Client: The target is the actinorhodin polyketide synthase acyl carrier protein from Streptomyces: MSASAPELTVDSLRAILIEVAGQDESFDADTDIATLTFDELGYDSLALMELSATIEQRFGVAIDEEELSKLSTPEALVLFVNGMLAEVS

The starting antibody Fv is: VH: EVQLVQSGAEVKKPGESLKISCKGSGYTFTRVFIGWVRQMPGKGLEWMGIIFMGSGRQRYSPSFQGQVTISADKSITTAYLQWSSLKASDTAMYYCARWERIGRHYGADLWGQGTLVTVSS VL: DIVMTQTPLSSPVTLGQPASISCRSSQSLQRSFFGDYLSWLQQRPGQPPRLLIYEASNRFSGVPDRFSGSGAGTDFTLKISRVEAEDVGVYYCMQGKSIHPTFGGGTKVEIK

Predicted complex (target, then binder):
């Protein structure tokens, strides 16, 4: 079986969100975060700027501010990033 | 001791260039933002822009976009504010501040001592 | 941009008496599950600003409990329960909701 290219998942994004916010996080490990907005999860504009920088560093993608402002939920962000990764492969 | 130390006061003429600095000391985190705030004589505070020290990504207030350049050298934990051509109306106190995560948002929890810039003919 | 309006512009207060400062925002700063996107700063004469209150009501580390923040949405208040000589200065509200933070115009607290 050939290995697939790495991709972002809601679970791997959860780990990054916790890393950005620190250990004192309001959502449980079982919370379905995919459709909650980043505002509802407790992430302000600067936290999202840090989140996008972390994703860019780890996945080698570029996320401009205009596109980031349209991505209000983890699910939307995962789809966007994975779309970019599929184009690079 | 955690602090932001700014470069000293400047007396300049219109048309001259200037680069002032804001050096962090006593902290080791790369996950901070350094913002610049202008205070004109006798006036309030104006947010100019911010830089993420981890990546060098900037964001400017629309009022200051194209008027100043914010940059950083993360190897020495220093942020900069730069003018290519000063105007008399640039006379002000300039503060740097650290935006760090507090609770569920970033707040300006540490401030530099200020750099007084005087521009006069 | 979100406009922040402070009142009063100046608040002369007798030592030991309370002071109350109002801040209104042009847009709601409300969050679904967390404290609102509002901070209060103090600038003593000749000094840089310092953070007093974050998320509308939470005191920052080292801030005396005579300072309290309240309000939600578009209307916020900073109170000093008993003004001391060291409380002289200018107080600013700041919104952190938009990607461009903005400040109120400031309220000068002074001893009369």
């Amino acid at each position: 079986m050939s290995a697939s290219a790495p991709e972002l998942t809601v679970d791997s994004l959860r780990a990054i969100l916790i890393e950005v916010a620190g250990q004192d996080e309001s959502f449980d490990a079982d919370t379905d975060i995919a459709t909650l907005t980043f505002d509802e999860l407790g992430y302000d504009s600067l936290a999202l700027m840090e989140l996008s920088a972390t994703i860019e560093q780890r996945f080698g993608v570029a996320i401009d501010e205009e596109e980031l402002s349209k991505l209000s939920t983890p699910e939307a962000l995962v789809l966007f990033v994975n779309g970019m990764l599929a184009e690079v492969s | 001791e955690v602090q932001l130390v700014q470069s000293g006061a400047e007396v300049k003429k219109p048309g001259e260039s200037l680069k002032i600095s804001c050096k962090g000391s006593g902290y080791t985190f790369t996950r901070v933002f350094i913002g610049w705030v202008r205070q004109m004589p006798g006036k309030g505070l104006e947010w100019m822009g911010i830089i993420f020290m981890g990546s060098g990504r900037q964001r400017y207030s629309p009022s200051f976009q194209g008027q100043v350049t914010i940059s950083a050298d993360k190897s020495i934990t220093t942020a900069y504010l730069q003018w290519s051509s000063l105007k008399a109306s640039d006379t002000a106190m300039y503060y740097c501040a650290r935006w760090e995560r507090i609770g569920r948002h970033y707040g300006a929890d540490l401030w530099g001592q200020g750099t007084l810039v005087t521009v006069s003919s | 941009d979100i406009v922040m309006t402070q009142t009063p512009l100046s608040s002369p207060v007798t030592l030991g008496q309370p002071a109350s400062i109002s801040c209104r925002s042009s847009q709601s700063l409300q969050r679904s599950f967390f404290g609102d996107y509002l901070s209060w700063l103090q600038q003593r004469p000749g000094q840089p600003p310092r953070l007093l209150i974050y998320e509308a009501s939470n005191r920052f580390s080292g801030v005396p409990d005579r300072f309290s923040g309240s309000g939600a949405g578009t209307d916020f208040t900073l109170k000093i329960s008993r003004v001391e000589a060291e409380d002289v200065g200018v107080y600013y509200c700041m919104q952190g909701k938009s990607i461009h933070p903005t400040f109120g115009g400031g309220t000068k607290v002074e001893i009369k």

How does it sit?

Consultant: H: and L: mark the heavy and light chains, each numbered sequentially; unprefixed residues are the target's. H:Phe33, H:Ile50, H:Trp99 and H:Tyr106 gather around Leu46 on a target helix. Heavy-chain arginines pair with Glu50, Glu56 and Glu65, while CDR-L1 covers Asp39 to Gly42. All structures and effects come from comparing computed predictions, not from measurements.

Client: What does H:R104W do? That CDR-H3 arginine lies against Gly42.

Consultant: The mutant ranks lower than the start. Tryptophan touches Gly42 and Ser26, but H:Arg59 loses its hydrogen bond to Ser45. Removing a positive charge near an acidic stretch may be the cost.

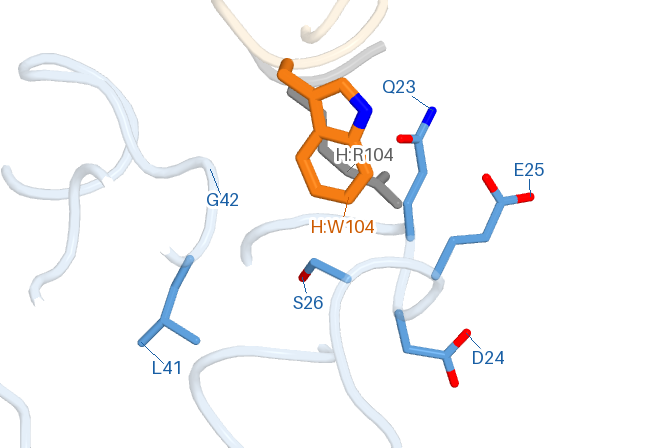
H:R104W near Ser26 and Gly42, with the old side chain gray, the new one orange and target residues blue. The close-ups each come from a single predicted structure, whose polar contacts are dashed; the discussion ignores those that don't recur across predictions.

Client: And H:R57K, in CDR-H2? The arginine touches Met49, hydrogen-bonds to Ser52 and pairs with Glu56.

Consultant: It is predicted to bind better and becomes the incumbent. Lysine keeps Met49 and the Glu56 salt bridge, trading the Ser52 bond for contact with Ala53. Its slimmer tip may fit the helix more easily.

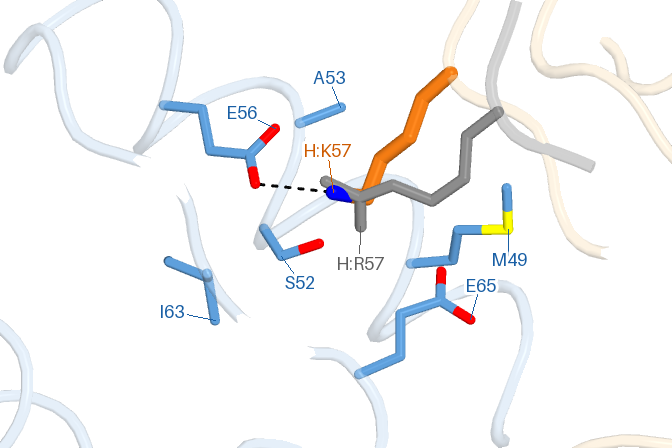
H:R57K beside Met49, Ser52, Ala53 and Glu56.

Client: What about H:Y106K? This CDR-H3 tyrosine rests on Asp44, Leu46 and Ala47, hydrogen-bonding to Glu50 and, through its backbone, Asp44.

Consultant: It ranks far below the incumbent, and the antibody cannot be placed with confidence. A flexible, charged chain probably cannot replace a ring against Leu46 and Ala47.

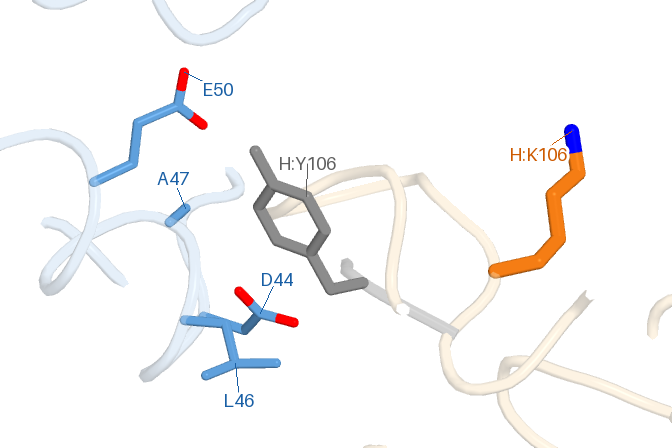
H:Y106K laid onto the earlier pose, with Asp44, Leu46, Ala47 and Glu50.

Client: Suppose H:F52K joins H:K57M in CDR-H2? The phenylalanine covers Glu50 and Ala53; the lysine meets Met49, Ala53 and Glu56.

Consultant: That makes a much poorer predicted binder. H:Lys52 forms a salt bridge with Glu50 while H:Arg31 loses its own. H:Met57 touches Met49, Glu50 and Ala53 but has no charge for Glu56. Losing either the ring or that pairing could be responsible.

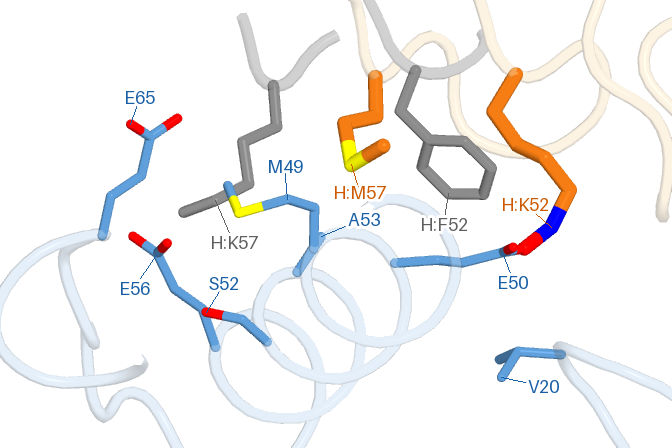
H:F52K and H:K57M near Met49, Glu50, Ala53 and Glu56.

Client: How about H:F33I with L:F34I? The CDR-H1 ring spans Leu46, Met49 and Glu50, and the CDR-L1 ring lies on Leu41 and Gly42.

Consultant: Predicted binding is far worse, with no reliable pose. Isoleucine is still hydrophobic, so size or flatness probably matters at one or both sites.

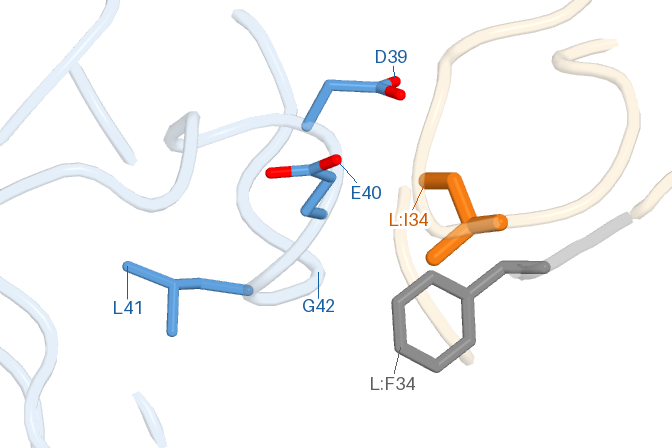
L:F34I overlaid on the earlier pose, beside Leu41 and Gly42.

Client: And H:G103L with H:R104K, in CDR-H3? The glycine grazes Asp24; the incumbent's arginine pairs with Asp24 and touches Ser26 and Gly42.

Consultant: This mutant ranks far lower. Leucine contacts Gly22, Gln23 and Asp24, while lysine only brushes Glu25. The antibody shifts, breaking the H:Arg31 salt bridge to Glu50 and the H:Tyr106 backbone bond to Asp44. Added bulk may displace the loop, though losing arginine could matter too.

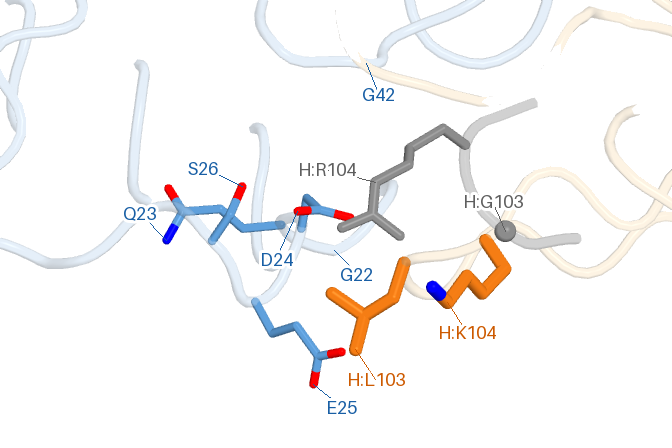
H:G103L and H:R104K along Gly22 to Ser26.

Client: What happens with H:F33D plus H:F52V? Between them, those rings cover Leu46, Met49, Glu50 and Ala53.

Consultant: The pair is predicted to bind much worse. No trustworthy pose emerges. Both substitutions shrink the cover over the helix, and aspartate would plausibly repel Glu50.

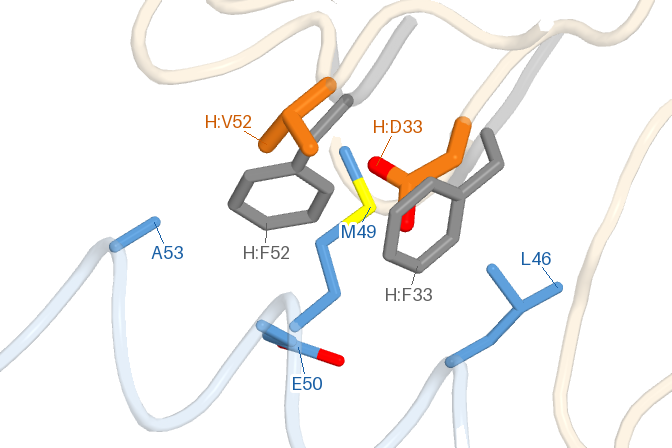
H:F33D and H:F52V on the earlier pose, with Leu46, Met49, Glu50 and Ala53.

Client: Consider H:R31E with H:R59Y. H:Arg31, in CDR-H1, bonds to the backbones of Glu19 and Val20 and pairs with Glu50. H:Arg59, in CDR-H2, bonds to Ser45, touches Met49 and pairs with Glu65.

Consultant: Together they rank far lower. H:Glu31 scarcely reaches Glu50, while H:Tyr59 lies on Met49 and bonds to its backbone. Both salt bridges disappear, and a more negative binder probably suits this acidic surface poorly.

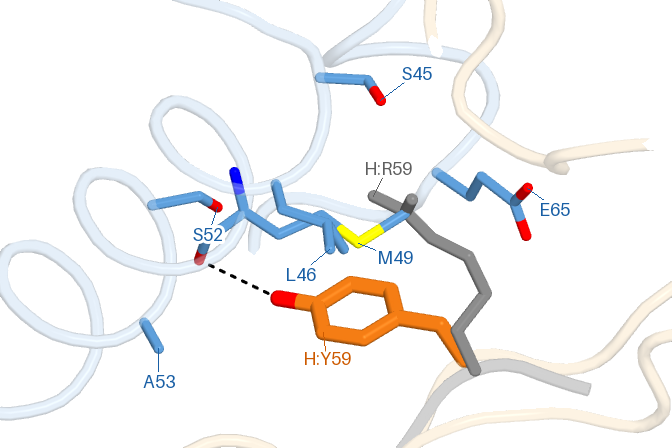
H:R59Y near Ser45, Met49 and Glu65.

Client: What of H:G103N with H:Y106R? The glycine sits at the edge of Asp24, and the tyrosine meets Asp44, Leu46, Ala47 and Glu50.

Consultant: It is a far poorer predicted binder, without a dependable pose. That echoes lysine at H:106 and suggests the ring is missed, although the asparagine may contribute.

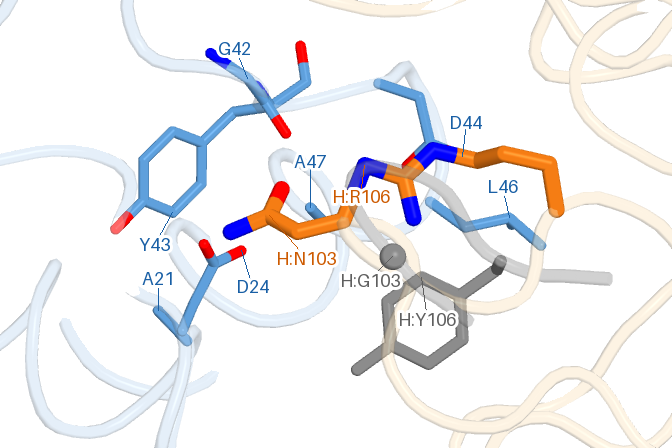
H:G103N and H:Y106R superimposed on the earlier pose, near Asp24, Asp44 and Leu46.

Client: And H:R31Y alone, replacing the arginine that links Glu19, Val20 and Glu50?

Consultant: It ranks lower. Tyrosine makes only glancing contact with Glu50. It apparently cannot match arginine's combination of positive charge and several hydrogen-bond donors.

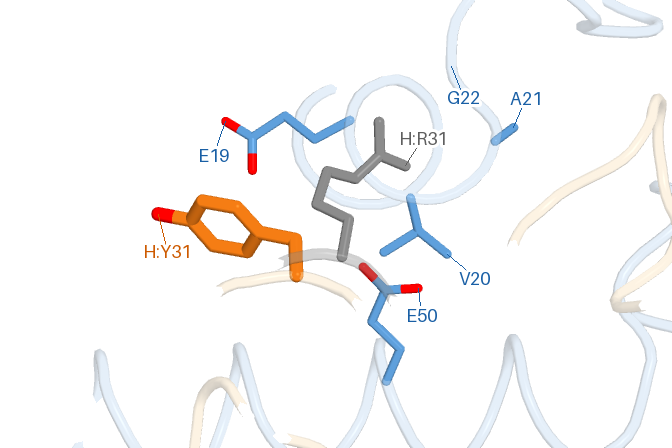
H:R31Y beside Glu19, Val20 and Glu50.

Client: How does H:F33V fare with L:F33L? The heavy-chain ring covers Leu46, Met49 and Glu50; the CDR-L1 ring touches Glu40.

Consultant: Expected binding is much worse. L:Leu33 still meets Glu40, but H:Val33 retains only Leu46, and H:Arg31 loses its backbone bonds and salt bridge. The contacts suggest valine is too short, though the substitutions are not separated.

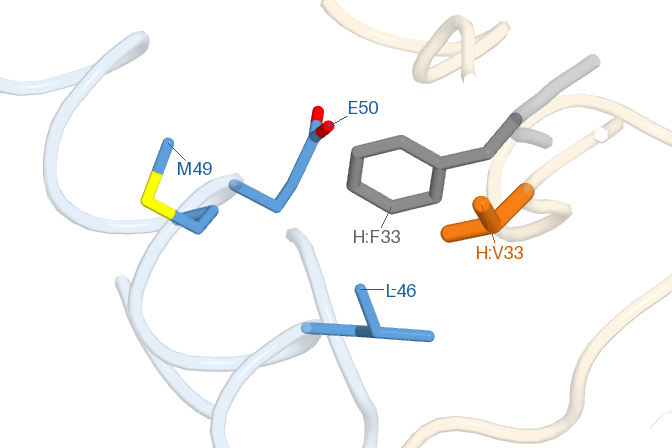
H:F33V with Leu46, Met49 and Glu50.

Client: What about H:H105G with L:S32K? The CDR-H3 histidine just skims Asp44; the CDR-L1 serine touches Glu40 and bonds to Asp39 through backbone and side chain.

Consultant: This mutant is predicted to bind worse. Glycine stays marginal at Asp44, and lysine gains a Glu40 salt bridge but gives up the Asp39 bonds. That trade may be unfavorable, or glycine may loosen CDR-H3.

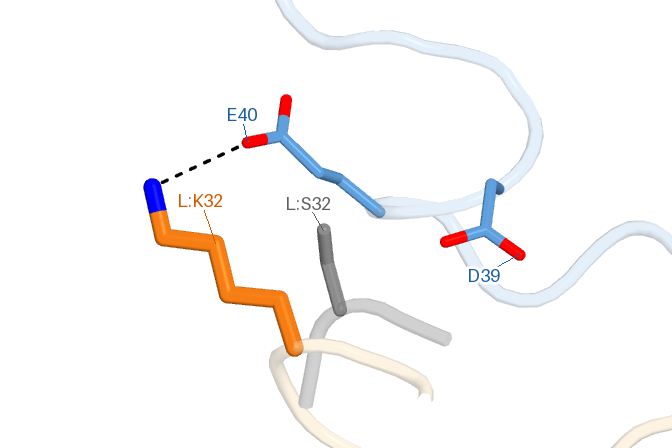
L:S32K beside Asp39 and Glu40.

Client: And H:F33L by itself, in place of the ring on Leu46, Met49 and Glu50?

Consultant: It ranks far lower, and its placement is uncertain. Here the position is isolated: even a sizeable aliphatic residue falls short, suggesting that the helix needs a broad aromatic face.

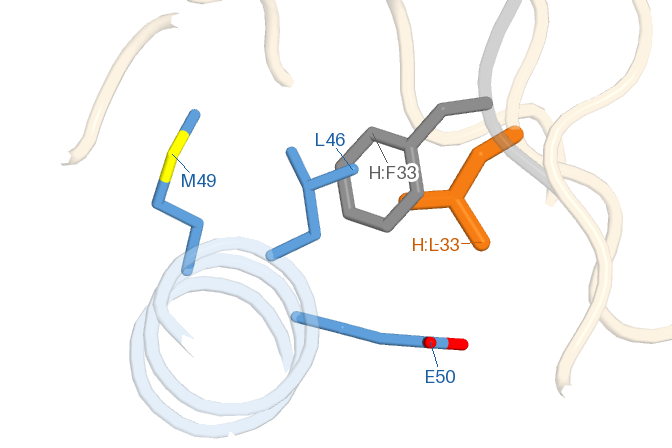
H:F33L laid over the earlier pose, with Leu46, Met49 and Glu50.

Client: What about H:Y106H with L:P101F? The tyrosine contacts Asp44, Leu46, Ala47 and Glu50; the CDR-L3 proline has no consistent target contact.

Consultant: The pair ranks higher and becomes the incumbent, retaining H:R57K. Histidine keeps the packing and backbone bond, and its side chain hydrogen-bonds to Asp44 instead of Glu50. L:Phe101 reaches Leu46, while H:Arg104 exchanges its Asp24 salt bridge for contact with Glu25. The gain could come from the new bond, fuller burial of Leu46, or both.

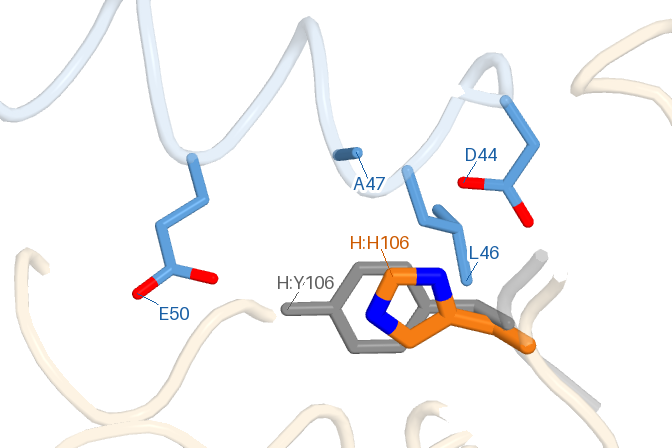
H:Y106H among Asp44, Leu46, Ala47 and Glu50.

Client: And H:F33E with H:Q58S? The ring still covers Leu46, Met49 and Glu50, while the CDR-H2 glutamine brushes Met49.

Consultant: That is a much poorer predicted binder. H:Glu33 sits close to Glu50, serine makes no lasting contact, and H:Arg59 loses its Glu65 salt bridge. Repulsion and lost aromatic packing are likely causes, though a role for serine cannot be excluded.

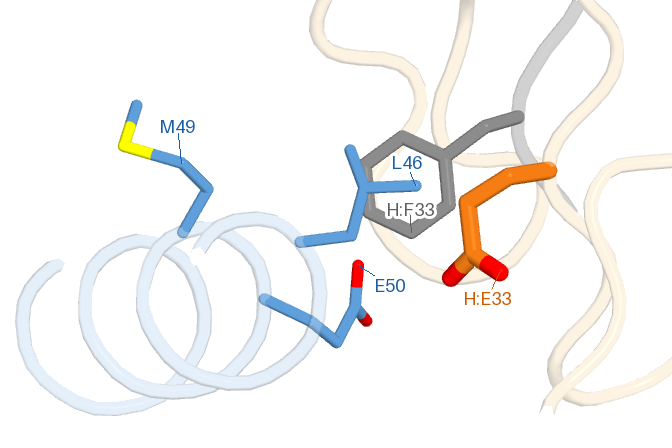
H:F33E near Leu46, Met49 and Glu50.

Client: Which design is best overall?

Consultant: The one carrying H:R57K, H:Y106H and L:P101F. It ranks far above the start, and its interface is predicted with moderate confidence. Its sequence is: VH: EVQLVQSGAEVKKPGESLKISCKGSGYTFTRVFIGWVRQMPGKGLEWMGIIFMGSGKQRYSPSFQGQVTISADKSITTAYLQWSSLKASDTAMYYCARWERIGRHHGADLWGQGTLVTVSS VL: DIVMTQTPLSSPVTLGQPASISCRSSQSLQRSFFGDYLSWLQQRPGQPPRLLIYEASNRFSGVPDRFSGSGAGTDFTLKISRVEAEDVGVYYCMQGKSIHFTFGGGTKVEIK

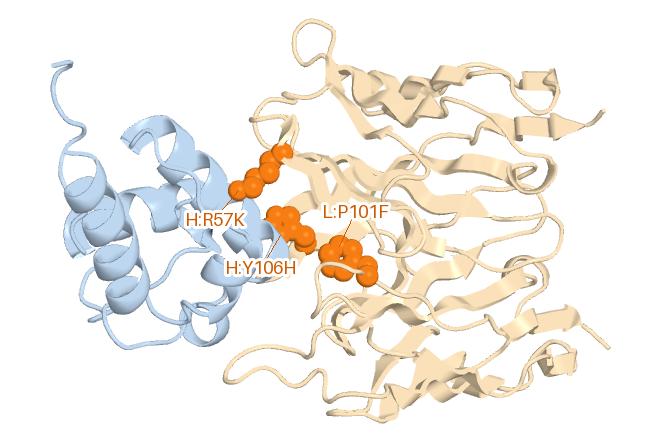
The final complex, target pale blue and binder pale orange, with side chains changed from the start as orange spheres.

Client: So what does this target want from a binder?

Consultant: The predictions favor a hydrophobic, largely aromatic cradle for the helix from Leu46 to Ala53. Phenylalanine at H:33 has the clearest support. H:Phe52 and L:Phe101 add cover, though their evidence comes from paired substitutions, and H:Ile50 and H:Trp99 contact Leu46 but are never varied. At H:106, a ring that can also hydrogen-bond, histidine or tyrosine, is preferred.

Around that core, they favor well-placed positive charges: arginine at H:31 for Glu50 and the Glu19 and Val20 backbones, lysine at H:57 for Glu56, and probably arginines at H:59 and H:104. In the models, L:Ser32 and L:Tyr37 hold Asp39, with L:Phe33 and L:Phe34 covering Glu40 to Gly42.

They disfavor aliphatic replacements at H:33, acidic residues near Glu50, and lysine or arginine at H:106. Even on this acidic target, mutants that gain a salt bridge while sacrificing a packed ring or existing hydrogen bonds rank lower.